A tyrosine on a short helix, with an arginine and a glutamate close by, marks this site on an AsnC family transcriptional regulator from Paracoccus. The binder is an antibody Fv with a heavy chain (HC) and a light chain (LC).

Target: MRAVFVQFRCEPGRTYQVAEAIYDREVVSELYSTSGDFDLIAKVYIPEDQDVGRFLSDRLFDIPHISRTLTTMTFRAF

Starting design: VH: EVQLQQSGAELVRPGALVKLSCKASGFTSKLLPDHWVKQRPEQGLELIGWILPLVGLIIYDPKFQDKASITADTSSNTAYLQLSSLTSEDTAVYYCARGRSLTPDYWGQGTTLTVSS VL: DIKMTQSPSSMSASLGESVTITCKASRDIDNYVSWYQQKPWKSPKTLIYYADKLADGVPSRFSGSGSGQDYSLTISSLESDDTATYYCLQNYDDLTTFGSGTKLELK

Here is the predicted structure of the unmutated complex.
Amino acid sequence: MRAVFVQFRCEPGRTYQVAEAIYDREVVSELYSTSGDFDLIAKVYIPEDQDVGRFLSDRLFDIPHISRTLTTMTFRAF
Amino acid sequence: EVQLQQSGAELVRPGALVKLSCKASGFTSKLLPDHWVKQRPEQGLELIGWILPLVGLIIYDPKFQDKASITADTSSNTAYLQLSSLTSEDTAVYYCARGRSLTPDYWGQGTTLTVSS
Amino acid sequence: DIKMTQSPSSMSASLGESVTITCKASRDIDNYVSWYQQKPWKSPKTLIYYADKLADGVPSRFSGSGSGQDYSLTISSLESDDTATYYCLQNYDDLTTFGSGTKLELK
């Protein structure tokens, strides 16, 4: 399992609905509200034998009212 | 069984500060916003705001943004409402409530706050 | 802010009658509306969620309807226990808002 961080920008006034949907997908280990250019950040564990982009697209990115995402990959070099 | 237990009635003077509490027990879901709702005598329900402690998301009605501070302690399952610079307009019953989808469903018993000189 | 215009503000009705309470939202809220009953000195109780879904333990003589901006709560076969104030709430937006309430009294 590898950790990936996904930031979500939500349509105005729809942050709770996006957060509820993300949580209900049962693929995130942690979910936080954030300040700045994004509204939420999620920590997602992804099996190492799976493509990250496809995993996220299949499980998270079809949620309505997401206007933008930023995915941060992690590496085991540390 | 689910329960929201609110702190006891408060009698305070104008200009004071008060902190009300709402302790939850028996809830299994972690994605439940804690709402705070004001009801003045013989008046309607007004949202003050809500907090979703799991993610740290807080929303205030603009009317209360300079009056109220909502916090939570996840280790004790307790939400708090702090009201500052109290006036007679703050005399009301204050409810806490929880529910999915921003639908307050489980309600506390209410806390009566009286602000008098 | 999404405003919820609730009407009437008060009404009287007789046992066994049906009454309808309305809420109009200032924008389309896609059925994100709930209805509450509050008896004197008591906490509110959920009657209806998502416009027309009956909450657990609520008698089927309570029903919700509507779409878009226009929503209604209907109470059929009124009983004396239905004396209360009724509120709508929109939960479409993060900033949820209540209607002003409808006080129902039995004659």
């Amino acid at each position: 399992m590898r950790a990936v961080f996904v930031q979500f920008r939500c349509e105005p006034g729809r942050t709770y609905q996006v957060a509820e949907a993300i949580y209900d997908r049962e693929v995130v280990s942690e979910l936080y509200s954030t300040s700045g250019d994004f509204d939420l950040i999620a920590k997602v564990y992804i099996p190492e034998d799976q493509d990250v982009g496809r995993f996220l697209s299949d499980r998270l990115f079809d949620i309505p009212h997401i206007s933008r995402t930023l995915t941060t990959m992690t590496f085991r070099a540390f | 069984e689910v329960q929201l237990q609110q702190s006891g009635a408060e009698l305070v003077r104008p200009g004071a500060l008060v902190k009300l509490s709402c302790k939850a027990s028996g809830f299994t879901s972690k994605l439940l916003p804690d709402h705070w709702v004001k009801q003045r005598p013989e008046q309607g329900l007004e949202l003050i705001g809500w907090i979703l402690p799991l993610v740290g998301l807080i929303i205030y009605d603009p009317k209360f943004q300079d009056k109220a501070s909502i916090t939570a302690d996840t280790s004790s399952n307790t939400a708090y409402l702090q009201l500052s610079s109290l006036t007679s307009e703050d005399t009301a019953v204050y409810y806490c409530a929880r529910g999915r989808s921003l639908t307050p469903d489980y309600w506390g018993q209410g806390t009566t706050l009286t602000v008098s000189s | 802010d999404i405003k919820m215009t609730q009407s009437p503000s008060s009404m009287s009705a007789s046992l066994g009658e049906s009454v309808t309470i309305t809420c109009k939202a200032s924008r389309d809220i896609d059925n994100y509306v709930s209805w509450y009953q509050q008896k004197p000195w008591k906490s509110p109780k959920t009657l209806i969620y998502y416009a027309d879904k009956l909450a657990d333990g609520v008698p089927s003589r309570f029903s919700g309807s509507g779409s878009g901006q226009d929503y209604s709560l209907t109470i059929s076969s009124l009983e004396s226990d239905d004396t209360a104030t009724y509120y709508c709430l929109q939960n479409y937006d993060d900033l949820t808002t209540f209607g002003s309430g409808t006080k129902l009294e039995l004659k």

All structures are computed, and each outcome comes from comparing predicted interfaces rather than from measurement. Numbering is sequential along each chain, and residues without an HC or LC label belong to the target. Each step edits the incumbent, the best design so far.

## Step 1: HC 55

HC Val55, in CDR-H2, rests against the target strand at Leu31, Tyr32 and Ser33, with a backbone hydrogen bond to Ser33. Is HC Val55Ile predicted to improve on the incumbent?

Yes, it is an improvement, and it carries forward. Isoleucine keeps the hydrogen bond and the packing against Leu31 and Tyr32, though not against Ser33. Its extra carbon may fill the space better, but no new contact explains the gain.

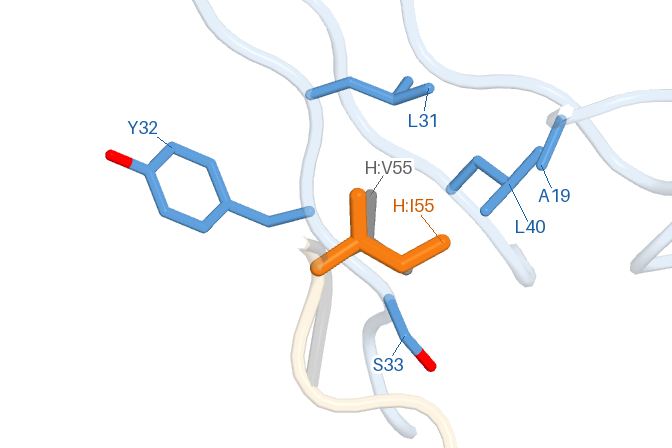
HC Val55Ile beside Leu31, Tyr32 and Ser33, with the old side chain gray, the new one orange and target residues blue. In every panel, a dashed line is a polar contact in that particular model; the discussion ignores those that don't recur across predictions.

## Step 2: HC 101, LC 32 and LC 92

HC Ser101 hydrogen-bonds to Tyr16 and Glu20. LC Tyr32 grazes Arg14 and Gln17, while LC Tyr92 hydrogen-bonds to both and lies against Arg14. What would you anticipate from HC Ser101Arg, LC Tyr32Lys and LC Tyr92Val together?

A steep decline in predicted binding. HC Arg101 forms a salt bridge with Glu20 but gives up serine's hydrogen bonds to it. LC Lys32 only grazes Gln17, and LC Val92 retains just the backbone bonds. Lost packing and added positive charge near Arg14 could both contribute.

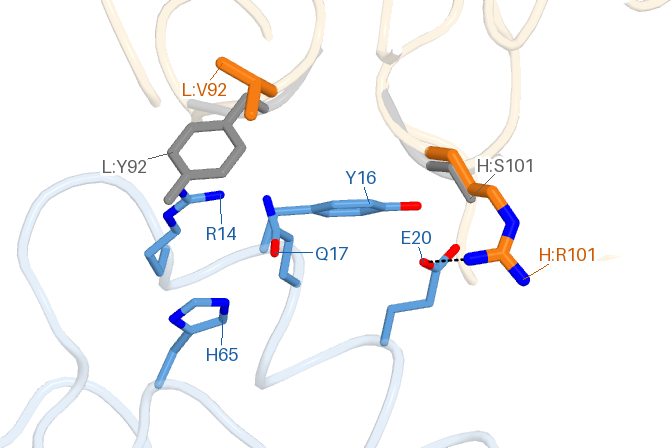
HC Ser101Arg and LC Tyr92Val with Arg14, Tyr16, Gln17 and Glu20.

## Step 3: HC 56, HC 102 and LC 92

HC Gly56 brushes Ser33, HC Leu102 presses against Tyr16, and LC Tyr92 holds Arg14 and Gln17. Do HC Gly56Leu, HC Leu102Ala and LC Tyr92Met leave modelled binding intact?

No, they impair it severely. The complex can no longer be placed reliably, so its contacts are unknown. Alanine would cover less of Tyr16, and replacing glycine could strain CDR-H2, but neither effect is isolated.

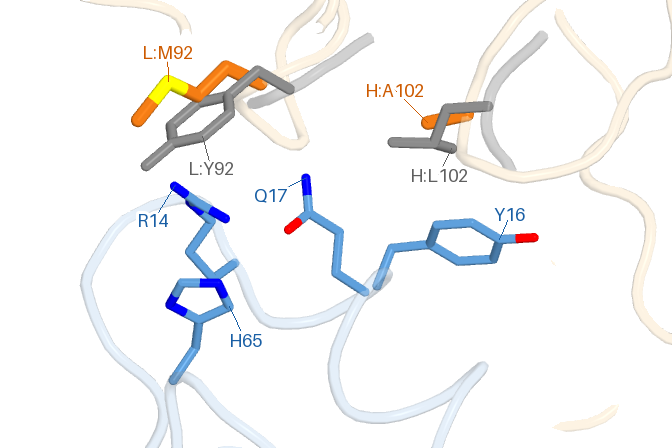
LC Tyr92Met and HC Leu102Ala with Arg14, Tyr16 and Gln17.

## Step 4: HC 31, HC 105 and LC 93

HC Leu31, in CDR-H1, contacts Glu20 and Tyr23. HC Asp105 has no lasting target contact, and LC Asp93 sits against Gly13. Does the variant with HC Leu31Phe, HC Asp105Leu and LC Asp93Ile beat the incumbent?

Yes, predicted binding improves, and all three edits are kept. HC Phe31 spans Tyr16, Ala19, Glu20 and Tyr23, while HC Leu105 stays off the target and LC Ile93 skims Gly13 and Arg14. A broad ring along the helix is a plausible cause, though this step cannot separate the edits.

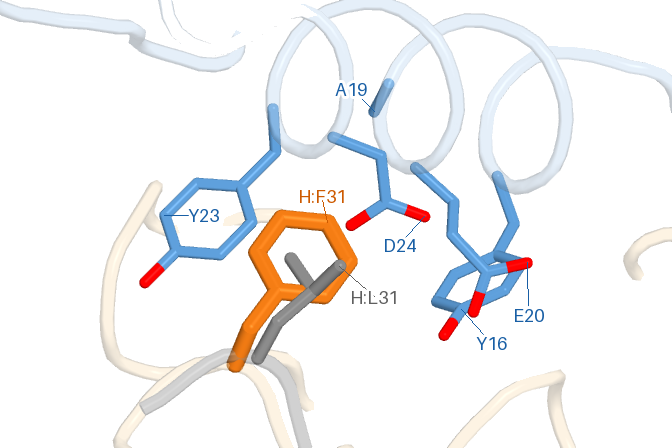
HC Leu31Phe with Tyr16, Ala19, Glu20 and Tyr23.

## Step 5: LC 92

LC Tyr92, in CDR-L3, leans on Arg14 and bonds through the backbone to Arg14 and Gln17. What outcome would you expect from LC Tyr92Asp?

A large predicted decline, with no dependable binding arrangement. An acid beside arginine looks attractive, but this position probably benefits more from a side chain with enough nonpolar surface to lie along Arg14.

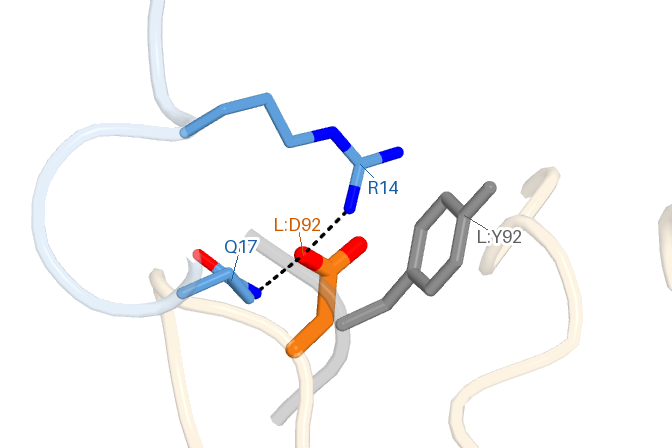
LC Tyr92Asp with Arg14 and Gln17.

## Step 6: HC 31, HC 33 and LC 92

HC Phe31 covers the helix from Tyr16 to Tyr23, HC Pro33 touches Tyr16, and LC Tyr92 meets Arg14 and Gln17. Does binding survive HC Phe31Asp, HC Pro33Ile and LC Tyr92Trp?

It is predicted to suffer badly. HC Ile33 and LC Trp92 preserve their positions' contacts, but HC Asp31 hardly reaches Tyr23, and HC Arg100 loses its salt bridges to Glu20 and Asp24. Suspicion falls on the aspartate, which removes a ring and adds negative charge near an acidic patch.

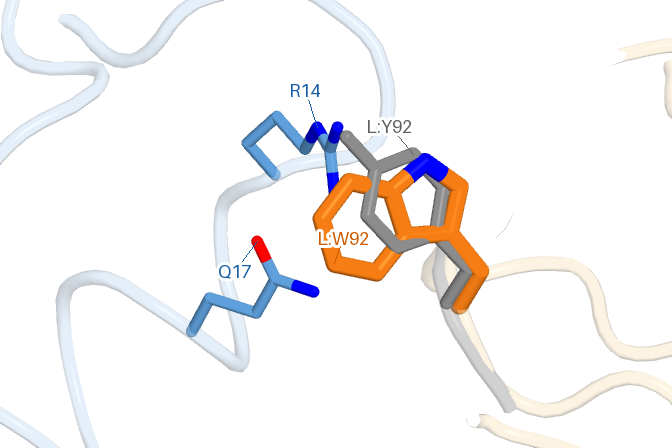
LC Tyr92Trp with Arg14 and Gln17.

## Step 7: HC 31

HC Phe31 lies against Tyr16, Ala19, Glu20 and Tyr23. Is HC Phe31Arg an improvement over the incumbent?

No, it is a long way backward in predicted binding, and the model finds no convincing placement. Although Glu20 and Asp24 offer opposite charges, a flexible, charged side chain apparently cannot replace the ring's nonpolar packing.

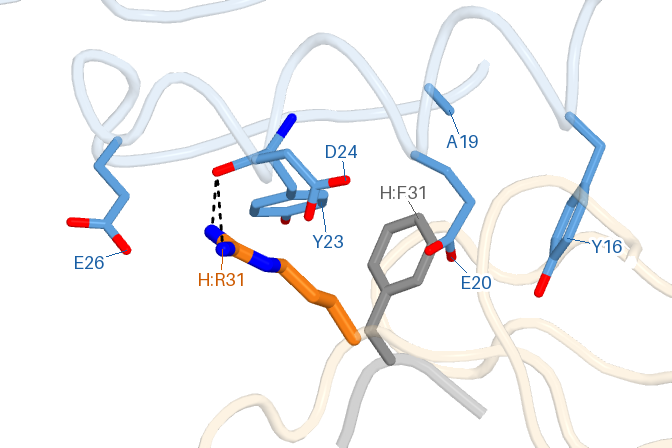
HC Phe31Arg with Tyr16, Ala19, Glu20, Tyr23 and Asp24.

## Step 8: HC 29 and LC 33

Neither HC Ser29, in CDR-H1, nor LC Val33, in CDR-L1, touches the target consistently. If you tried HC Ser29Asp with LC Val33Leu, what would you anticipate?

An improvement in predicted binding, so both edits join the incumbent. Neither new residue makes steady contact, although LC Ile93 now settles against Gly13. The loops may be better supported, but the contacts do not establish why or which edit helps.

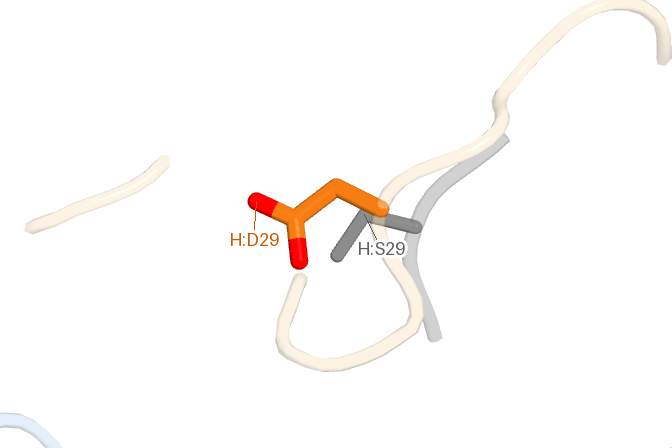
HC Ser29Asp, with no target residue near enough to draw.

## Step 9: HC 55 and HC 100

HC Ile55 contacts Leu31 and Tyr32 and bonds to the Ser33 backbone. HC Arg100, in CDR-H3, lies against Glu20 and forms salt bridges with Glu20 and Asp24. Do HC Ile55Leu and HC Arg100Asn leave binding intact?

No, modelled binding falls sharply. HC Leu55 keeps Leu31 and the backbone bond but loses Tyr32. HC Asn100, short and neutral, loses both salt bridges and only brushes Tyr16. Either loss could matter.

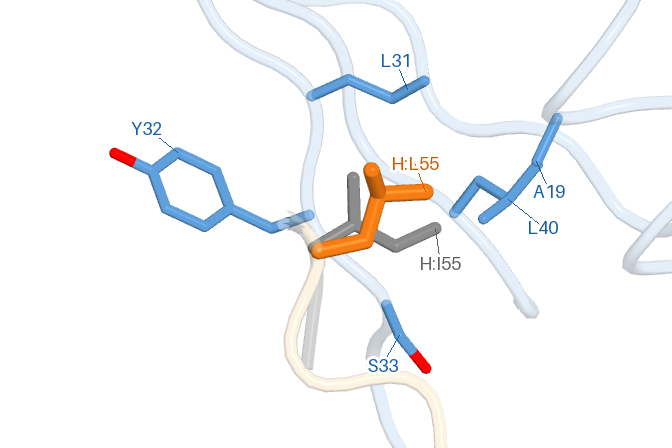
HC Ile55Leu with Leu31, Tyr32 and Ser33.

## Step 10: HC 54 and LC 94

HC Leu54 rests on Tyr23. LC Asp94 sits against Gly13 and Thr15, shares a backbone bond with Gly13, and hydrogen-bonds to the backbone of Thr15 and Tyr16. Does HC Leu54Phe with LC Asp94Val outdo the incumbent?

No, it is predicted to be far worse. HC Phe54 still meets Tyr23. LC Val94 keeps the Gly13 contacts and touches Tyr16 but loses the other hydrogen bonds, and HC Leu57 slips off Thr15. Aspartate probably caps the exposed amides at the start of the helix, which valine cannot do.

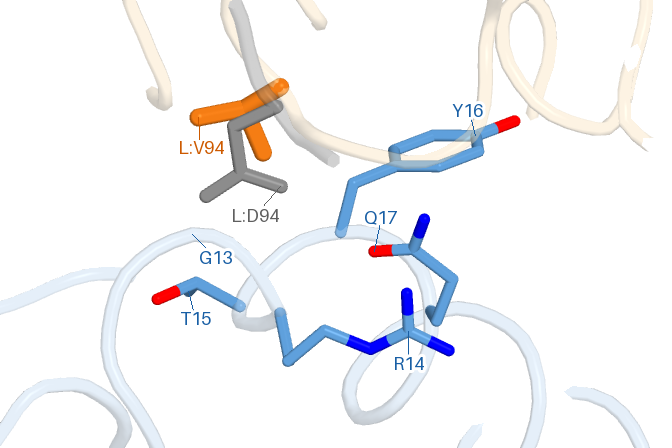
LC Asp94Val with Gly13, Thr15 and Tyr16.

## Step 11: HC 31

HC Phe31 reaches Tyr16, Ala19, Glu20 and Tyr23. What would you expect from HC Phe31Leu, which restores the starting residue?

A decline in predicted binding. Leucine keeps Glu20 and Tyr23 and gains a backbone hydrogen bond to Tyr16, but no longer nestles against Tyr16 or Ala19. This single edit supports the idea that the ring's wider coverage contributed in step 4.

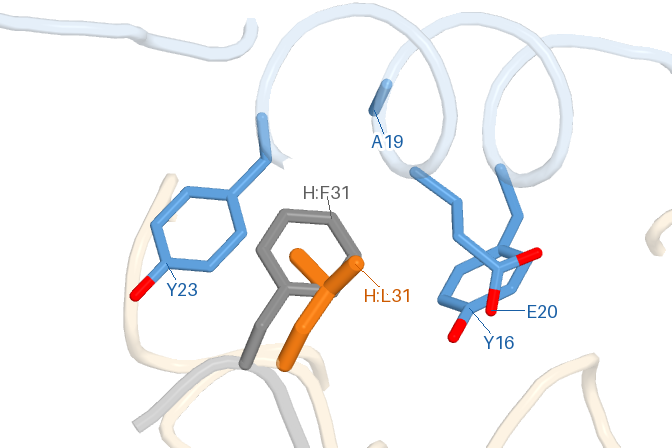
HC Phe31Leu with Tyr16, Ala19, Glu20 and Tyr23.

## Step 12: HC 31, HC 33 and LC 94

HC Phe31 lines the helix, HC Pro33 abuts Tyr16, and LC Asp94 bonds to the backbone at Gly13, Thr15 and Tyr16. Is binding preserved with HC Phe31Gly, HC Pro33Val and LC Asp94His?

No, the prediction worsens greatly and yields no trustworthy geometry. Removing the ring, loosening CDR-H1 and replacing the likely helix cap could each be responsible.

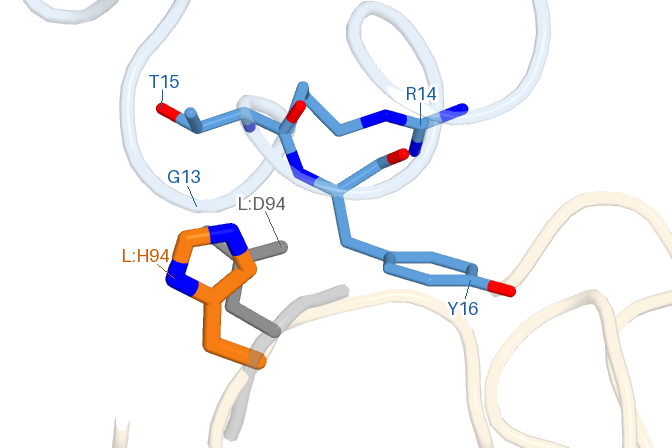
LC Asp94His with Gly13, Thr15 and Tyr16.

## Step 13: HC 31

The ring of HC Phe31 meets Tyr16, Ala19, Glu20 and Tyr23. Is HC Phe31Tyr, which adds a hydroxyl, an improvement?

No, it is a major predicted setback. Only the packing against Tyr23 remains. The spot seems to lack room or a partner for a polar tip, so being aromatic is not enough.

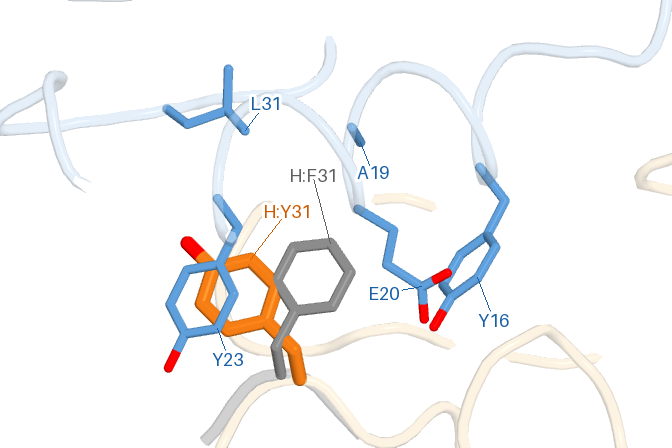
HC Phe31Tyr with Tyr16, Ala19, Glu20 and Tyr23.

## Step 14: HC 30, LC 92 and LC 93

HC Lys30 grazes Tyr23, LC Tyr92 engages Arg14 and Gln17, and LC Ile93 touches Gly13. What would you anticipate from HC Lys30Arg, LC Tyr92Leu and LC Ile93Phe?

Essentially no change in predicted binding, so the incumbent stays. HC Arg30 still only grazes Tyr23. LC Leu92 loses the hydrogen bonds but stays against Arg14, and LC Phe93 contacts both Gly13 and Arg14. Extra packing around Arg14 may offset the missing bonds.

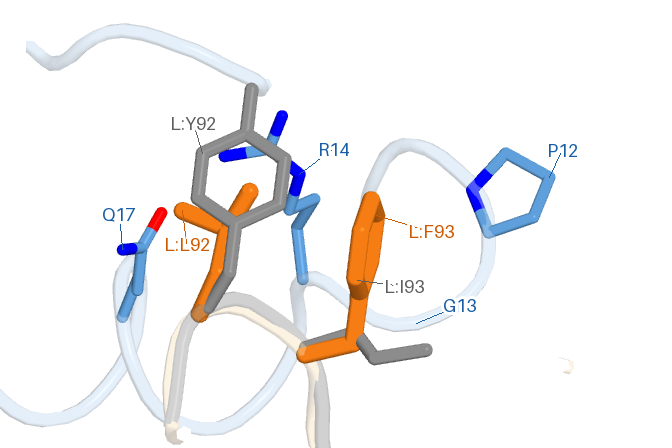
LC Tyr92Leu and LC Ile93Phe with Gly13, Arg14 and Gln17.

## Step 15: HC 56 and HC 100

HC Gly56 lightly touches Ser33, and HC Arg100 pairs with Glu20 and Asp24. Do HC Gly56Arg and HC Arg100Asn leave binding intact?

No, they impair predicted binding. HC Arg56 merely skims Tyr32 and Ser33, and HC Asn100 skims Tyr16. The salt bridges vanish, as does the backbone bond from HC Ser101 to Glu20. The parallel with step 9 suggests that HC Arg100 matters, though it is never edited alone.

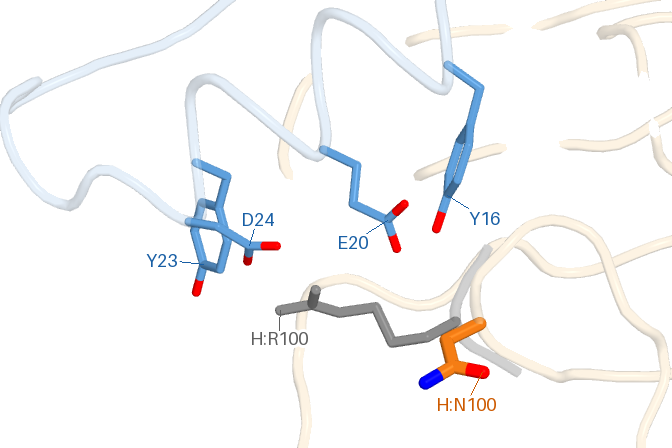
HC Arg100Asn with Tyr16, Glu20, Tyr23 and Asp24.

## What the target wants

The best design comes from step 8 and is predicted to bind far better than the start, with a confidently modelled interface. It carries HC Ser29Asp, HC Leu31Phe, HC Val55Ile, HC Asp105Leu, LC Val33Leu and LC Asp93Ile.

Final design: VH: EVQLQQSGAELVRPGALVKLSCKASGFTDKFLPDHWVKQRPEQGLELIGWILPLIGLIIYDPKFQDKASITADTSSNTAYLQLSSLTSEDTAVYYCARGRSLTPLYWGQGTTLTVSS VL: DIKMTQSPSSMSASLGESVTITCKASRDIDNYLSWYQQKPWKSPKTLIYYADKLADGVPSRFSGSGSGQDYSLTISSLESDDTATYYCLQNYIDLTTFGSGTKLELK

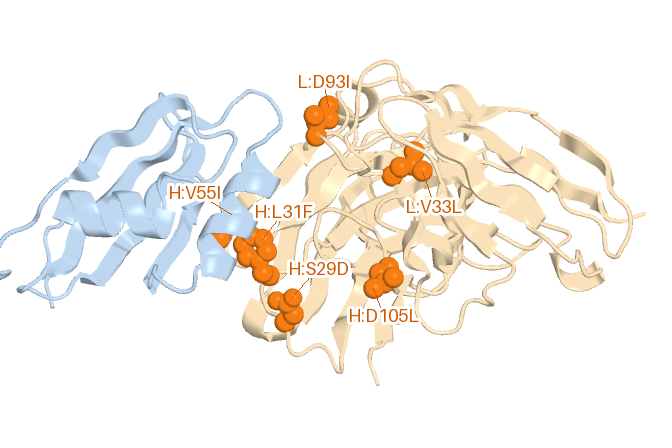
The whole final complex, target pale blue and binder pale orange, with side chains that differ from the start as orange spheres.

The predictions favor nonpolar cover for the helix. The clearest preference is phenylalanine at HC 31, while HC Pro33, HC Trp50, HC Leu52 and HC Leu102 surround Tyr16 and HC Leu54 meets Tyr23. On the neighboring strand, isoleucine at HC 55 is preferred to valine.

They also favor keeping the polar anchors, though this evidence comes from combined edits: HC Arg100 for Glu20 and Asp24, HC Ser101 for hydrogen bonds to Tyr16 and Glu20, and LC Asp94 at the start of the helix. LC 92 appears to need substantial packing against Arg14, from tyrosine or from leucine with LC Phe93 alongside.

The modelled outcomes argue against shrinking HC Phe31 or giving it a hydroxyl, and against trading packing for charge at HC 31 or LC 92, even when an opposite charge sits nearby.